# Substitutions in a nanobody directed at a MORN repeat protein

A glutamine, able to both donate and accept hydrogen bonds, lay two positions from an isoleucine on one strand of the target, a MORN repeat variant from Gammaproteobacteria. The binder was a 120-residue nanobody (VHH).

Target sequence: MRAILFWLVLLGCSSTVHGADYLRDKSEVRSLLEGQILQGTYLRTGSAYTLEFAEDGTLRNSSGAEGRWWVNDQGQYCREWLSGRLKGNKACLDLMAEDDGGIAIYSRGKRVAEGLLTGSR

Starting binder sequence: QVQLQESGGGLVQAGGSLRLSCAASGSISGIYIMGWYRQAPGKQRELVAAINDAGGTFYANSVKGRFTISRDNAANTVYLQMNSLKPEDTAVYYCNVIIRIRKYLFSEYWGQGTQVTVSS

The two are predicted to dock like this:
Amino acid sequence: MRAILFWLVLLGCSSTVHGADYLRDKSEVRSLLEGQILQGTYLRTGSAYTLEFAEDGTLRNSSGAEGRWWVNDQGQYCREWLSGRLKGNKACLDLMAEDDGGIAIYSRGKRVAEGLLTGSR
Amino acid sequence: QVQLQESGGGLVQAGGSLRLSCAASGSISGIYIMGWYRQAPGKQRELVAAINDAGGTFYANSVKGRFTISRDNAANTVYLQMNSLKPEDTAVYYCNVIIRIRKYLFSEYWGQGTQVTVSS
């Protein structure tokens, strides 16, 4: 007879907000990135970029720079560039997963890059 | 071995349309992502649009609302419908295809490029 069943069925109260929340699980983020290529745009400049997340922790970008990547205990994607224009730069960045392999990268709450992962593993 | 065959470039008036095509052929186990890059003289190469094997798409902000990427998986072909073309869209457009070779190994292929020239 009543909205009480809708209230329970909706479990809208149980829905976690996902579009605004960063990924936080270390193992899930590592599984998402490991062995994948991210093709995207750096938002400040509009420039194309590609990140290759090698299984052994090696990181390469489309300019030929090499670095290391890992995921910290907060589920952030961390990297340190060992060559190229940003040699010595180290950062840990928040990720937001979007539909169908979309990925956004945030630095201190600001969206700095976005792109598309190579799809399913 | 994979070969990419690009077509559809050319000269067009501002406000016009072009449709680029890129067909992949050869020994293909599975195409994970297909895309279009462009490079104008004196500029860095930029990603214009990409589409993955789940139908996810990405567009550069400069082309959103004007360009549409699509793929025909049976033909291993990617398309770029370019509408409302501007002189700033003048560039060589390159097809890019990424194929999974093994669980953690990808191979990347590039087309030879096709010129798009938009006259004012």
């Amino acid at each position: 007879m009543r909205a009480i069943l809708f209230w329970l069925v909706l479990l809208g109260c149980s829905s976690t907000v996902h579009g605004a929340d960063y990924l936080r699980d270390k193992s899930e983020v590592r599984s998402l990135l490991e062995g994948q290529i991210l093709q995207g745009t750096y938002l400040r400049t509009g420039s194309a970029y590609t990140l290759e997340f090698a299984e052994d922790g090696t990181l390469r970008n489309s300019s030929g720079a090499e670095g290391r990547w890992w995921v910290n205990d907060q589920g952030q994607y961390c990297r340190e560039w060992l060559s190229g224009r940003l040699k010595g730069n180290k950062a840990c960045l928040d990720l937001m997963a979007e539909d169908d392999g979309g990925i956004a990268i945030y630095s201190r709450g600001k969206r700095v890059a976005e792109g598309l992962l190579t799809g399913s593993r | 071995q994979v070969q990419l065959q690009e077509s559809g470039g050319g000269l067009v008036q501002a406000g016009g349309s072009l449709r680029l095509s890129c067909a992949a052929s050869g020994s293909i186990s599975g195409i994970y992502i297909m895309g279009w890059y462009r490079q104008a003289p004196g500029k860095q190469r930029e990603l214009v649009a990409a589409i993955n094997d789940a139908g996810g798409t990405f567009y550069a902000n400069s082309v959103k609302g004007r360009f549409t990427i699509s793929r025909d998986n049976a033909a291993n072909t990617v398309y770029l419908q370019m509408n409302s073309l501007k002189p700033e869209d003048t560039a060589v457009y390159y097809c890019n295809v990424i194929i999974r070779i093994r669980k953690y190994l990808f191979s990347e292929y590039w087309g030879q490029g096709t010129q798009v020239t938009v006259s004012s």

Residues were numbered sequentially along each chain, without an antibody numbering scheme. Each trial applied its substitutions to the running best, initially the starting design. All structures and binding outcomes were computational predictions, not measurements.

## Trial 1: p.Asn52Tyr

Binder Asn52, in CDR2, was replaced by a bulky aromatic residue. Its contacts were unknown because the starting design could not be placed reliably on the target. For the p.Asn52Tyr variant, predicted affinity declined, and the starting design was kept. The variant's placement was also uncertain, leaving the decline unexplained.

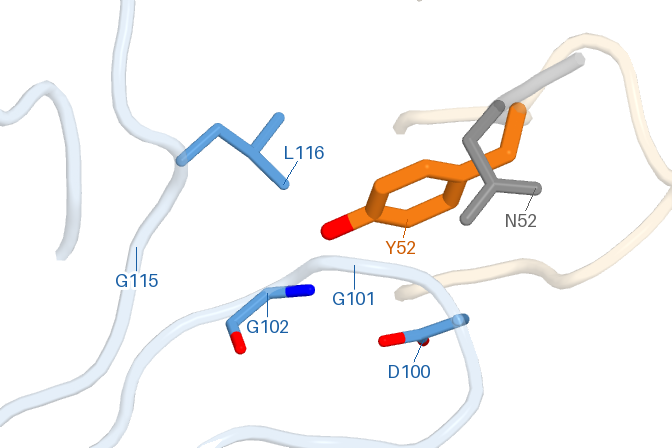
Binder p.Asn52Tyr (old side chain gray, new orange) is shown with target Asp100, Gly115 and Leu116 (blue), the old binder overlaid on the new pose. The close-ups each come from a single predicted structure, whose polar contacts are dashed; some don't hold up in repeat predictions, and the text doesn't count them.

## Trial 2: p.Ala50Gly and p.Gly56Arg

In the binder's CDR2, Ala50 lost its methyl group and Gly56 gained a long, cationic side chain. Neither had known partners. The predicted hold on the target was looser, and the pair was dropped. No dependable pose emerged to suggest why.

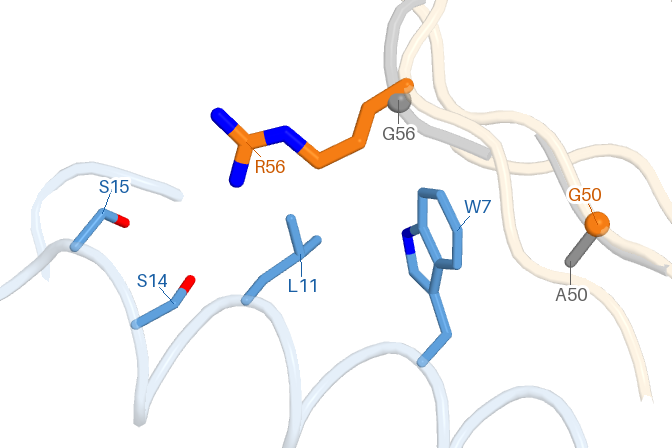
Binder p.Ala50Gly and p.Gly56Arg are shown with target Trp7, Leu11, Ser14 and Ser15, the old binder overlaid on the new pose.

## Trial 3: p.Phe58His

Binder Phe58, in CDR2 and without assignable contacts, received a smaller, more polar ring. The resulting binder was predicted to grip less firmly than the running best and was discarded. A preference for a hydrophobic ring was plausible, although the binding geometry remained unresolved.

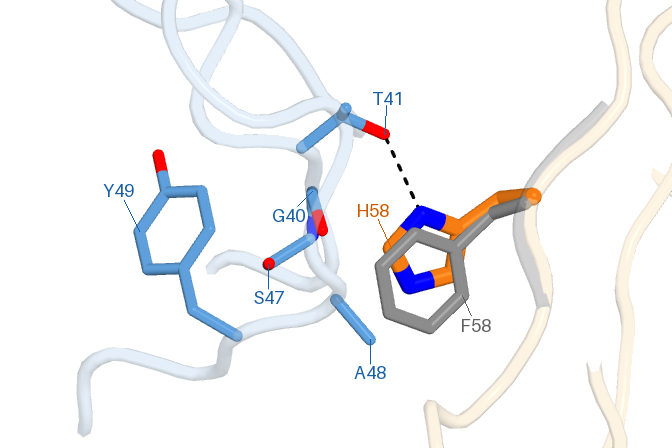
Binder p.Phe58His is shown with target Thr41, Ser47 and Tyr49, the old binder overlaid on the new pose.

## Trial 4: p.Phe58Gln and p.Phe106His

Binder Phe58 in CDR2 and Phe106 in CDR3, both with undetermined partners, became polar residues. Modelled binding got worse, and both phenylalanines were retained. Lost hydrophobic surface may have mattered, but the pose was unreliable and the two effects could not be separated.

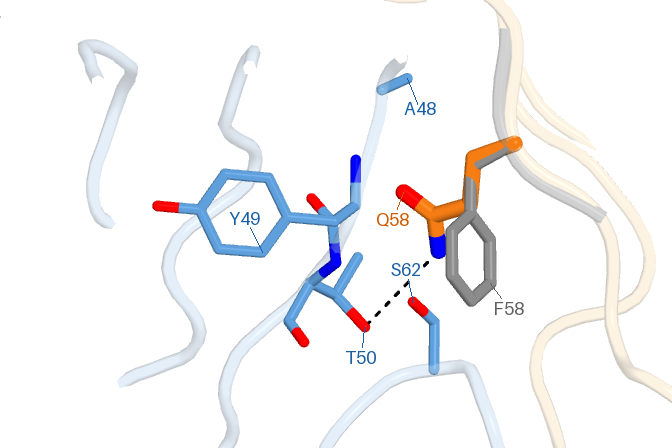
Binder p.Phe58Gln is shown with target Ala48, Tyr49 and Thr50, the old binder overlaid on the new pose.

## Trial 5: p.Ile51Val and p.Ile98Leu

Binder Ile51 in CDR2 was shortened, and the branch point of Ile98 in CDR3 was moved. Neither had established contacts. Predicted affinity was compromised, so the running best stood. Both substitutions preserved hydrophobicity, and no trustworthy structure accounted for the loss.

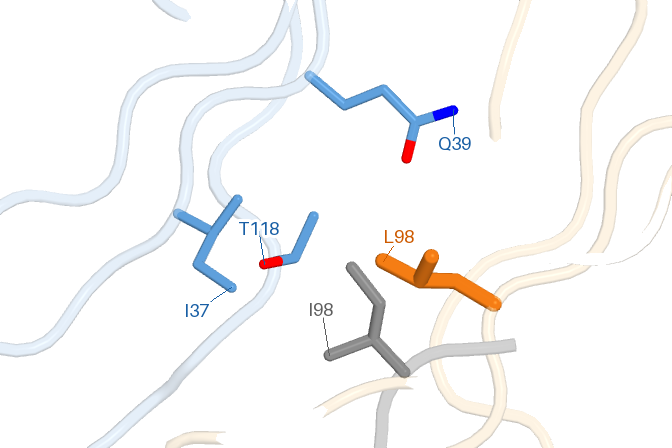
Binder p.Ile98Leu is shown with target Ile37, Gln39 and Thr118.

## Trial 6: p.Tyr104Asn

Binder Tyr104, a CDR3 residue of unknown contacts, exchanged its aromatic ring for a short amide. This made computed binding weaker and was not carried forward. The ring may have offered useful packing surface, but the variant had no settled placement to support that inference.

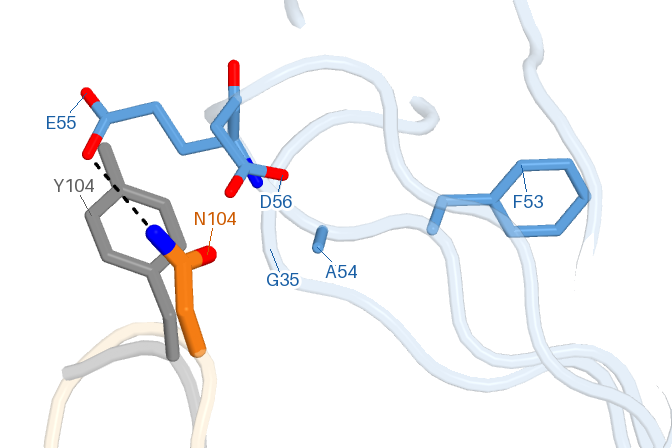
Binder p.Tyr104Asn is shown with target Gly35, Ala54 and Glu55, the old binder overlaid on the new pose.

## Trial 7: p.Lys103Arg

Binder Lys103 in CDR3, also without known partners, became arginine, which spreads the same charge over a flat guanidinium group. Predicted affinity improved, and p.Lys103Arg entered the running best. The complex now had a pose from which contacts could be read. Arg103 itself made no consistent contact with the target, however, so direct interactions did not explain the gain.

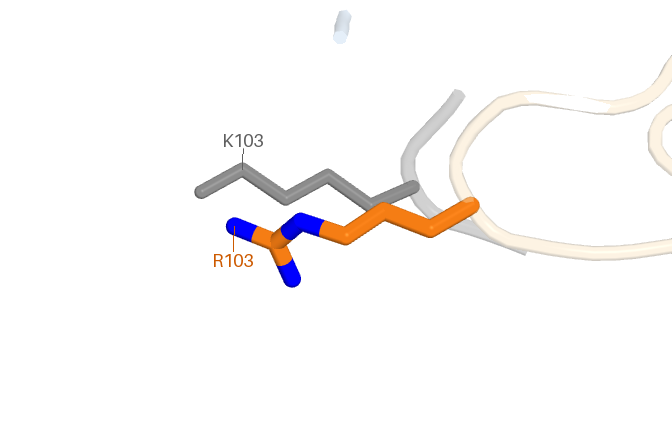
Binder p.Lys103Arg is shown with no target residue near enough to be drawn.

## Trial 8: p.Tyr32Leu and p.Asp53Asn

Binder Tyr32 in CDR1 lay against target Thr118 and Ser120 and hydrogen-bonded to the Ser120 backbone. Binder Asp53 in CDR2 rested on target Gly119 and hydrogen-bonded to the backbones of Gly119 and Ser120 and to the serine side chain. With leucine and asparagine in their respective places, the predicted hold was far looser, and the pair was rejected. The pose became uncertain. Disturbed hydrogen bonding to the target's terminal loop was a possible cause, though neither substitution was tested alone.

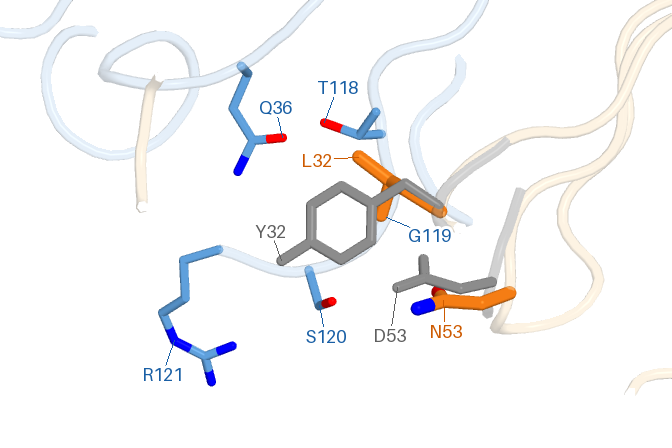
Binder p.Tyr32Leu and p.Asp53Asn are shown with target Thr118, Gly119 and Ser120, the variant overlaid on the earlier pose.

## Trial 9: p.Asn52Asp and p.Gly56Pro

In CDR2, binder Asn52 hydrogen-bonded to the backbones of target Asp100 and Leu117 and contacted Leu116 and Gly119. Binder Gly56 only grazed target Asp100 and Leu116. The substitutions yielded a binder expected to grip far less firmly than the running best, and it was set aside. It could no longer be positioned reliably. Aspartate lacks the amide's hydrogen-bond donor and might have repelled target Asp100, while proline might have distorted the binder's loop.

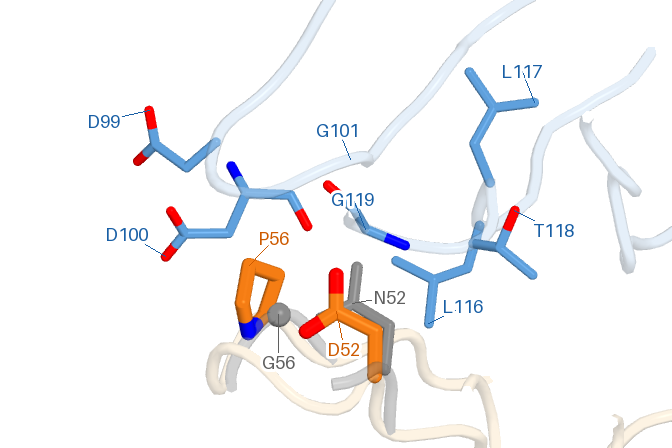
Binder p.Asn52Asp and p.Gly56Pro are shown with target Asp100, Leu116 and Leu117, the variant overlaid on the earlier pose.

## Trial 10: p.Phe58Asp and p.Tyr104Arg

Binder Phe58 covered target Glu114, Gly115 and Leu116, while binder Tyr104 leaned on target Gly35 and Glu55. When charged side chains replaced both rings, predicted binding got much worse, and neither was kept. No credible pose remained. A carboxylate between a leucine and a glutamate would probably be unfavorable, consistent with the earlier polar replacements of Phe58, although the arginine could also have contributed.

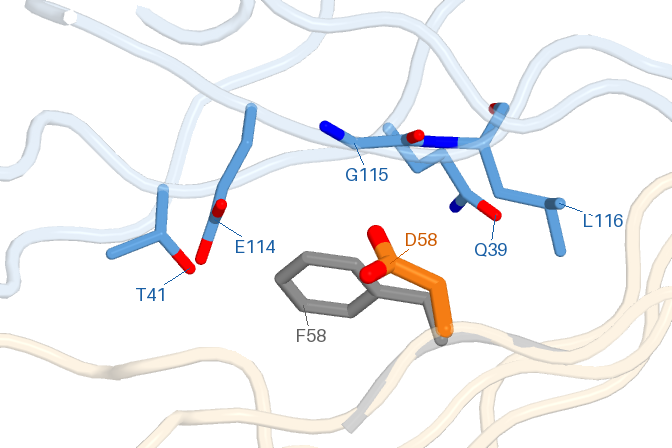
Binder p.Phe58Asp is shown with target Glu114, Gly115 and Leu116, the variant overlaid on the earlier pose.

## Trial 11: p.Asp53Thr and p.Tyr104His

Binder Asp53, which hydrogen-bonded to target Gly119 and Ser120, became threonine. Binder Tyr104, beside target Gly35 and Glu55, became histidine. Modelled affinity was severely compromised, and the running best was unchanged. New contacts could not be assigned. Losing either the carboxylate or the larger ring might have been responsible, since both positions had featured in earlier declines.

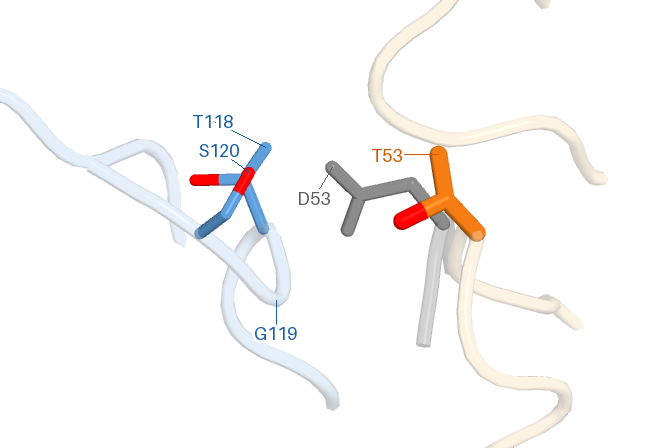
Binder p.Asp53Thr is shown with target Thr118, Gly119 and Ser120, the variant overlaid on the earlier pose.

## Trial 12: p.Phe106Tyr

Binder Phe106 in CDR3, which sat against target Ile37, gained a hydroxyl group. This made predicted binding far weaker, and phenylalanine was retained. The complex lost its defined arrangement, suggesting that the site beside target Ile37 lacked either room or a hydrogen-bond partner for the hydroxyl.

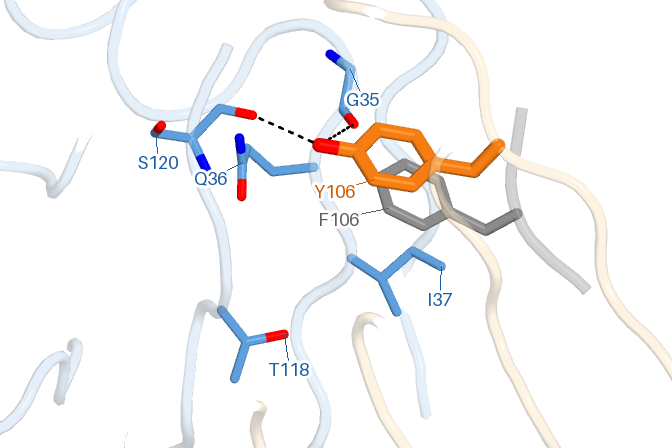
Binder p.Phe106Tyr is shown with target Gly35, Gln36 and Ile37.

## Trial 13: p.Tyr32Ala and p.Ile33Gly

Two neighboring CDR1 side chains were truncated. Binder Tyr32 had engaged target Thr118 and Ser120, and binder Ile33 had contacted target Gln39, Leu116 and Thr118. For this variant, predicted affinity improved greatly, and it became the running best.

Binder Ala32 now rested on target Gly119, and Gly33 merely brushed target Thr118. Elsewhere, binder Gln44 met target Ser47 and binder Phe106 reached target Gly119, while binder Asp53 lost its hydrogen bonds to target Ser120. Less CDR1 bulk may have let the surrounding surfaces seat better. Leucine at position 32 had been part of a large decline, but it was bulkier than alanine and had accompanied p.Asp53Asn. Neither truncation could be credited alone.

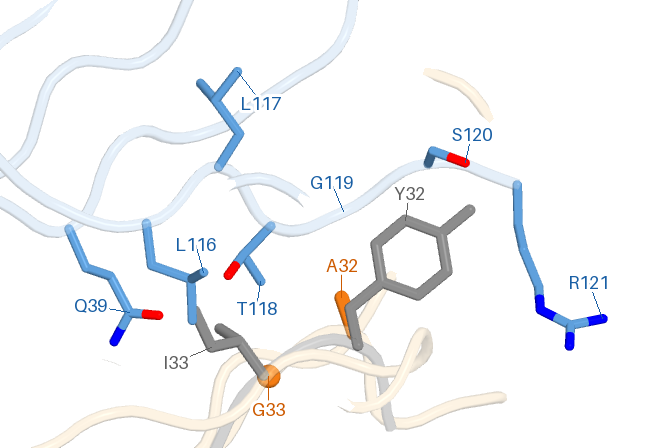
Binder p.Tyr32Ala and p.Ile33Gly are shown with target Gln39, Leu116, Thr118, Gly119 and Ser120.

## Trial 14: p.Ile28Thr and p.Glu108Gln

Binder Ile28 in CDR1 had no persistent target contact, and binder Glu108 in CDR3 only skimmed target Thr50. With both changed to neutral polar residues, the predicted hold was tighter, and both substitutions were carried forward.

Thr28 still lacked a stable partner, whereas Gln108 hydrogen-bonded to target Thr50. Binder Arg100 gained a hydrogen bond to the target Gly35 backbone and contact with Gly119, and binder Arg103 settled against target Glu55. Removing a negative charge may have helped CDR3 approach this acidic region, although a contribution from Thr28 could not be excluded.

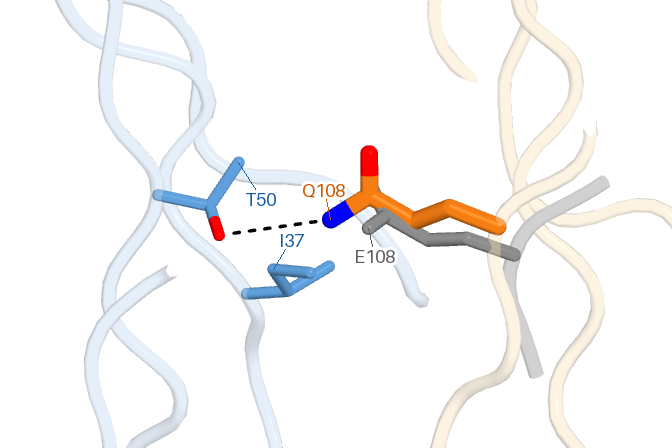
Binder p.Glu108Gln is shown with target Ile37 and Thr50.

## Trial 15: p.Thr57Ser and p.Ile98Arg

Binder Thr57 in CDR2 made marginal contact with target Leu116, and binder Ile98 in CDR3 lay across target Ile37 and Gln39. The substitutions yielded a binder predicted to grip far less firmly than the running best, and they were discarded.

Ser57 formed a backbone-to-backbone hydrogen bond with target Asp100. Arg98 kept the isoleucine's partners, reached target Thr50 and formed a salt bridge with Glu52, while binder Ala32 gained packing against target Gly119. However, binder Gln44 lost its packing against target Ser47, and hydrogen bonds disappeared from binder Asn96 to target Gln39 and from binder Arg100 to the target Gly119 backbone. Accommodating a long, charged side chain may have cost more than the salt bridge returned, though its effect was not isolated.

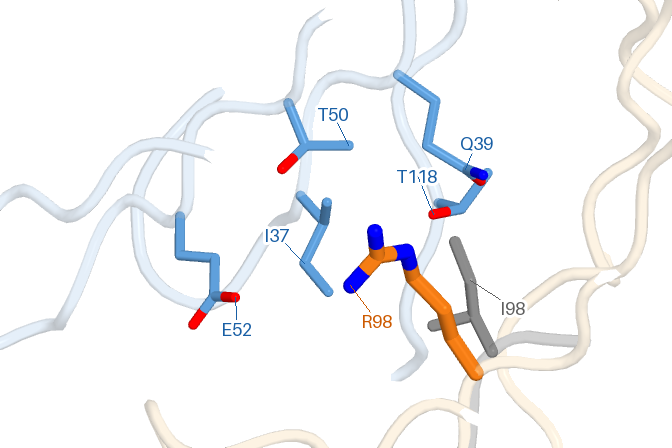
Binder p.Ile98Arg is shown with target Ile37, Gln39, Thr50 and Glu52.

## The resulting design and the target's preferences

The best design overall came from trial 14 and carried p.Ile28Thr, p.Tyr32Ala, p.Ile33Gly, p.Lys103Arg and p.Glu108Gln. Its interface was modelled with confidence, and its predicted binding was far better than that of the starting design.

Final binder sequence: QVQLQESGGGLVQAGGSLRLSCAASGSTSGIAGMGWYRQAPGKQRELVAAINDAGGTFYANSVKGRFTISRDNAANTVYLQMNSLKPEDTAVYYCNVIIRIRRYLFSQYWGQGTQVTVSS

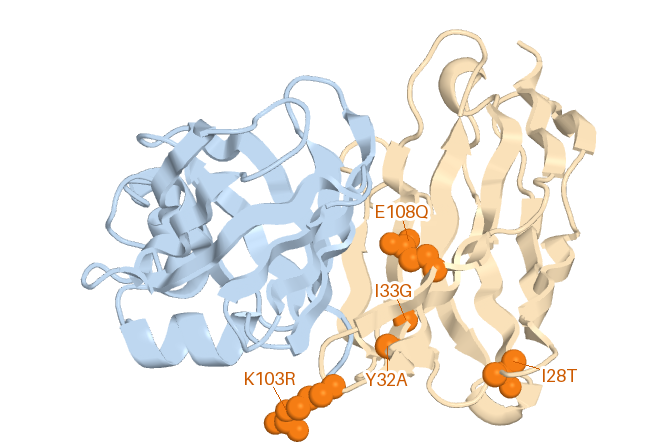
The final complex is shown with the target pale blue, the binder pale orange and the side chains that differ from the start as orange spheres.

The predictions favored nonpolar binder side chains against the target's strands: Ile98 and Phe106 over target Ile37, and Ala50 and Phe58 over target Leu116. Neutral amides supplied hydrogen bonds, from binder Asn52, Asn96 and Gln108 to the target's Leu117 backbone, Gln39 and Thr50, respectively. The binder's framework also took part, although it was never varied. Its Tyr37 and Leu47 engaged target Gln39, and its Gln44 and Arg45 hydrogen-bonded to target Ser47 and the Ala48 backbone, respectively.

Charged residues suited the loops and strand ends. Binder Arg103 formed a salt bridge with target Glu55 despite the nearby positive charge of target Arg121, and binder Arg100 hydrogen-bonded to the target backbone at Gly35 and Gly119. In the final model, binder Asp53 again hydrogen-bonded to target Ser120, and binder Tyr104 rested on target Ala54.

Overall, the predictions favored a binder with small residues at positions 32 and 33 together, arginine at 103, and glutamine at 108 alongside threonine at 28. They disfavored the tested replacements of Asn52 and Tyr104 and added polarity at Phe58 or Phe106. On evidence from paired substitutions only, they also argued against replacing Asp53 or placing arginine at position 98.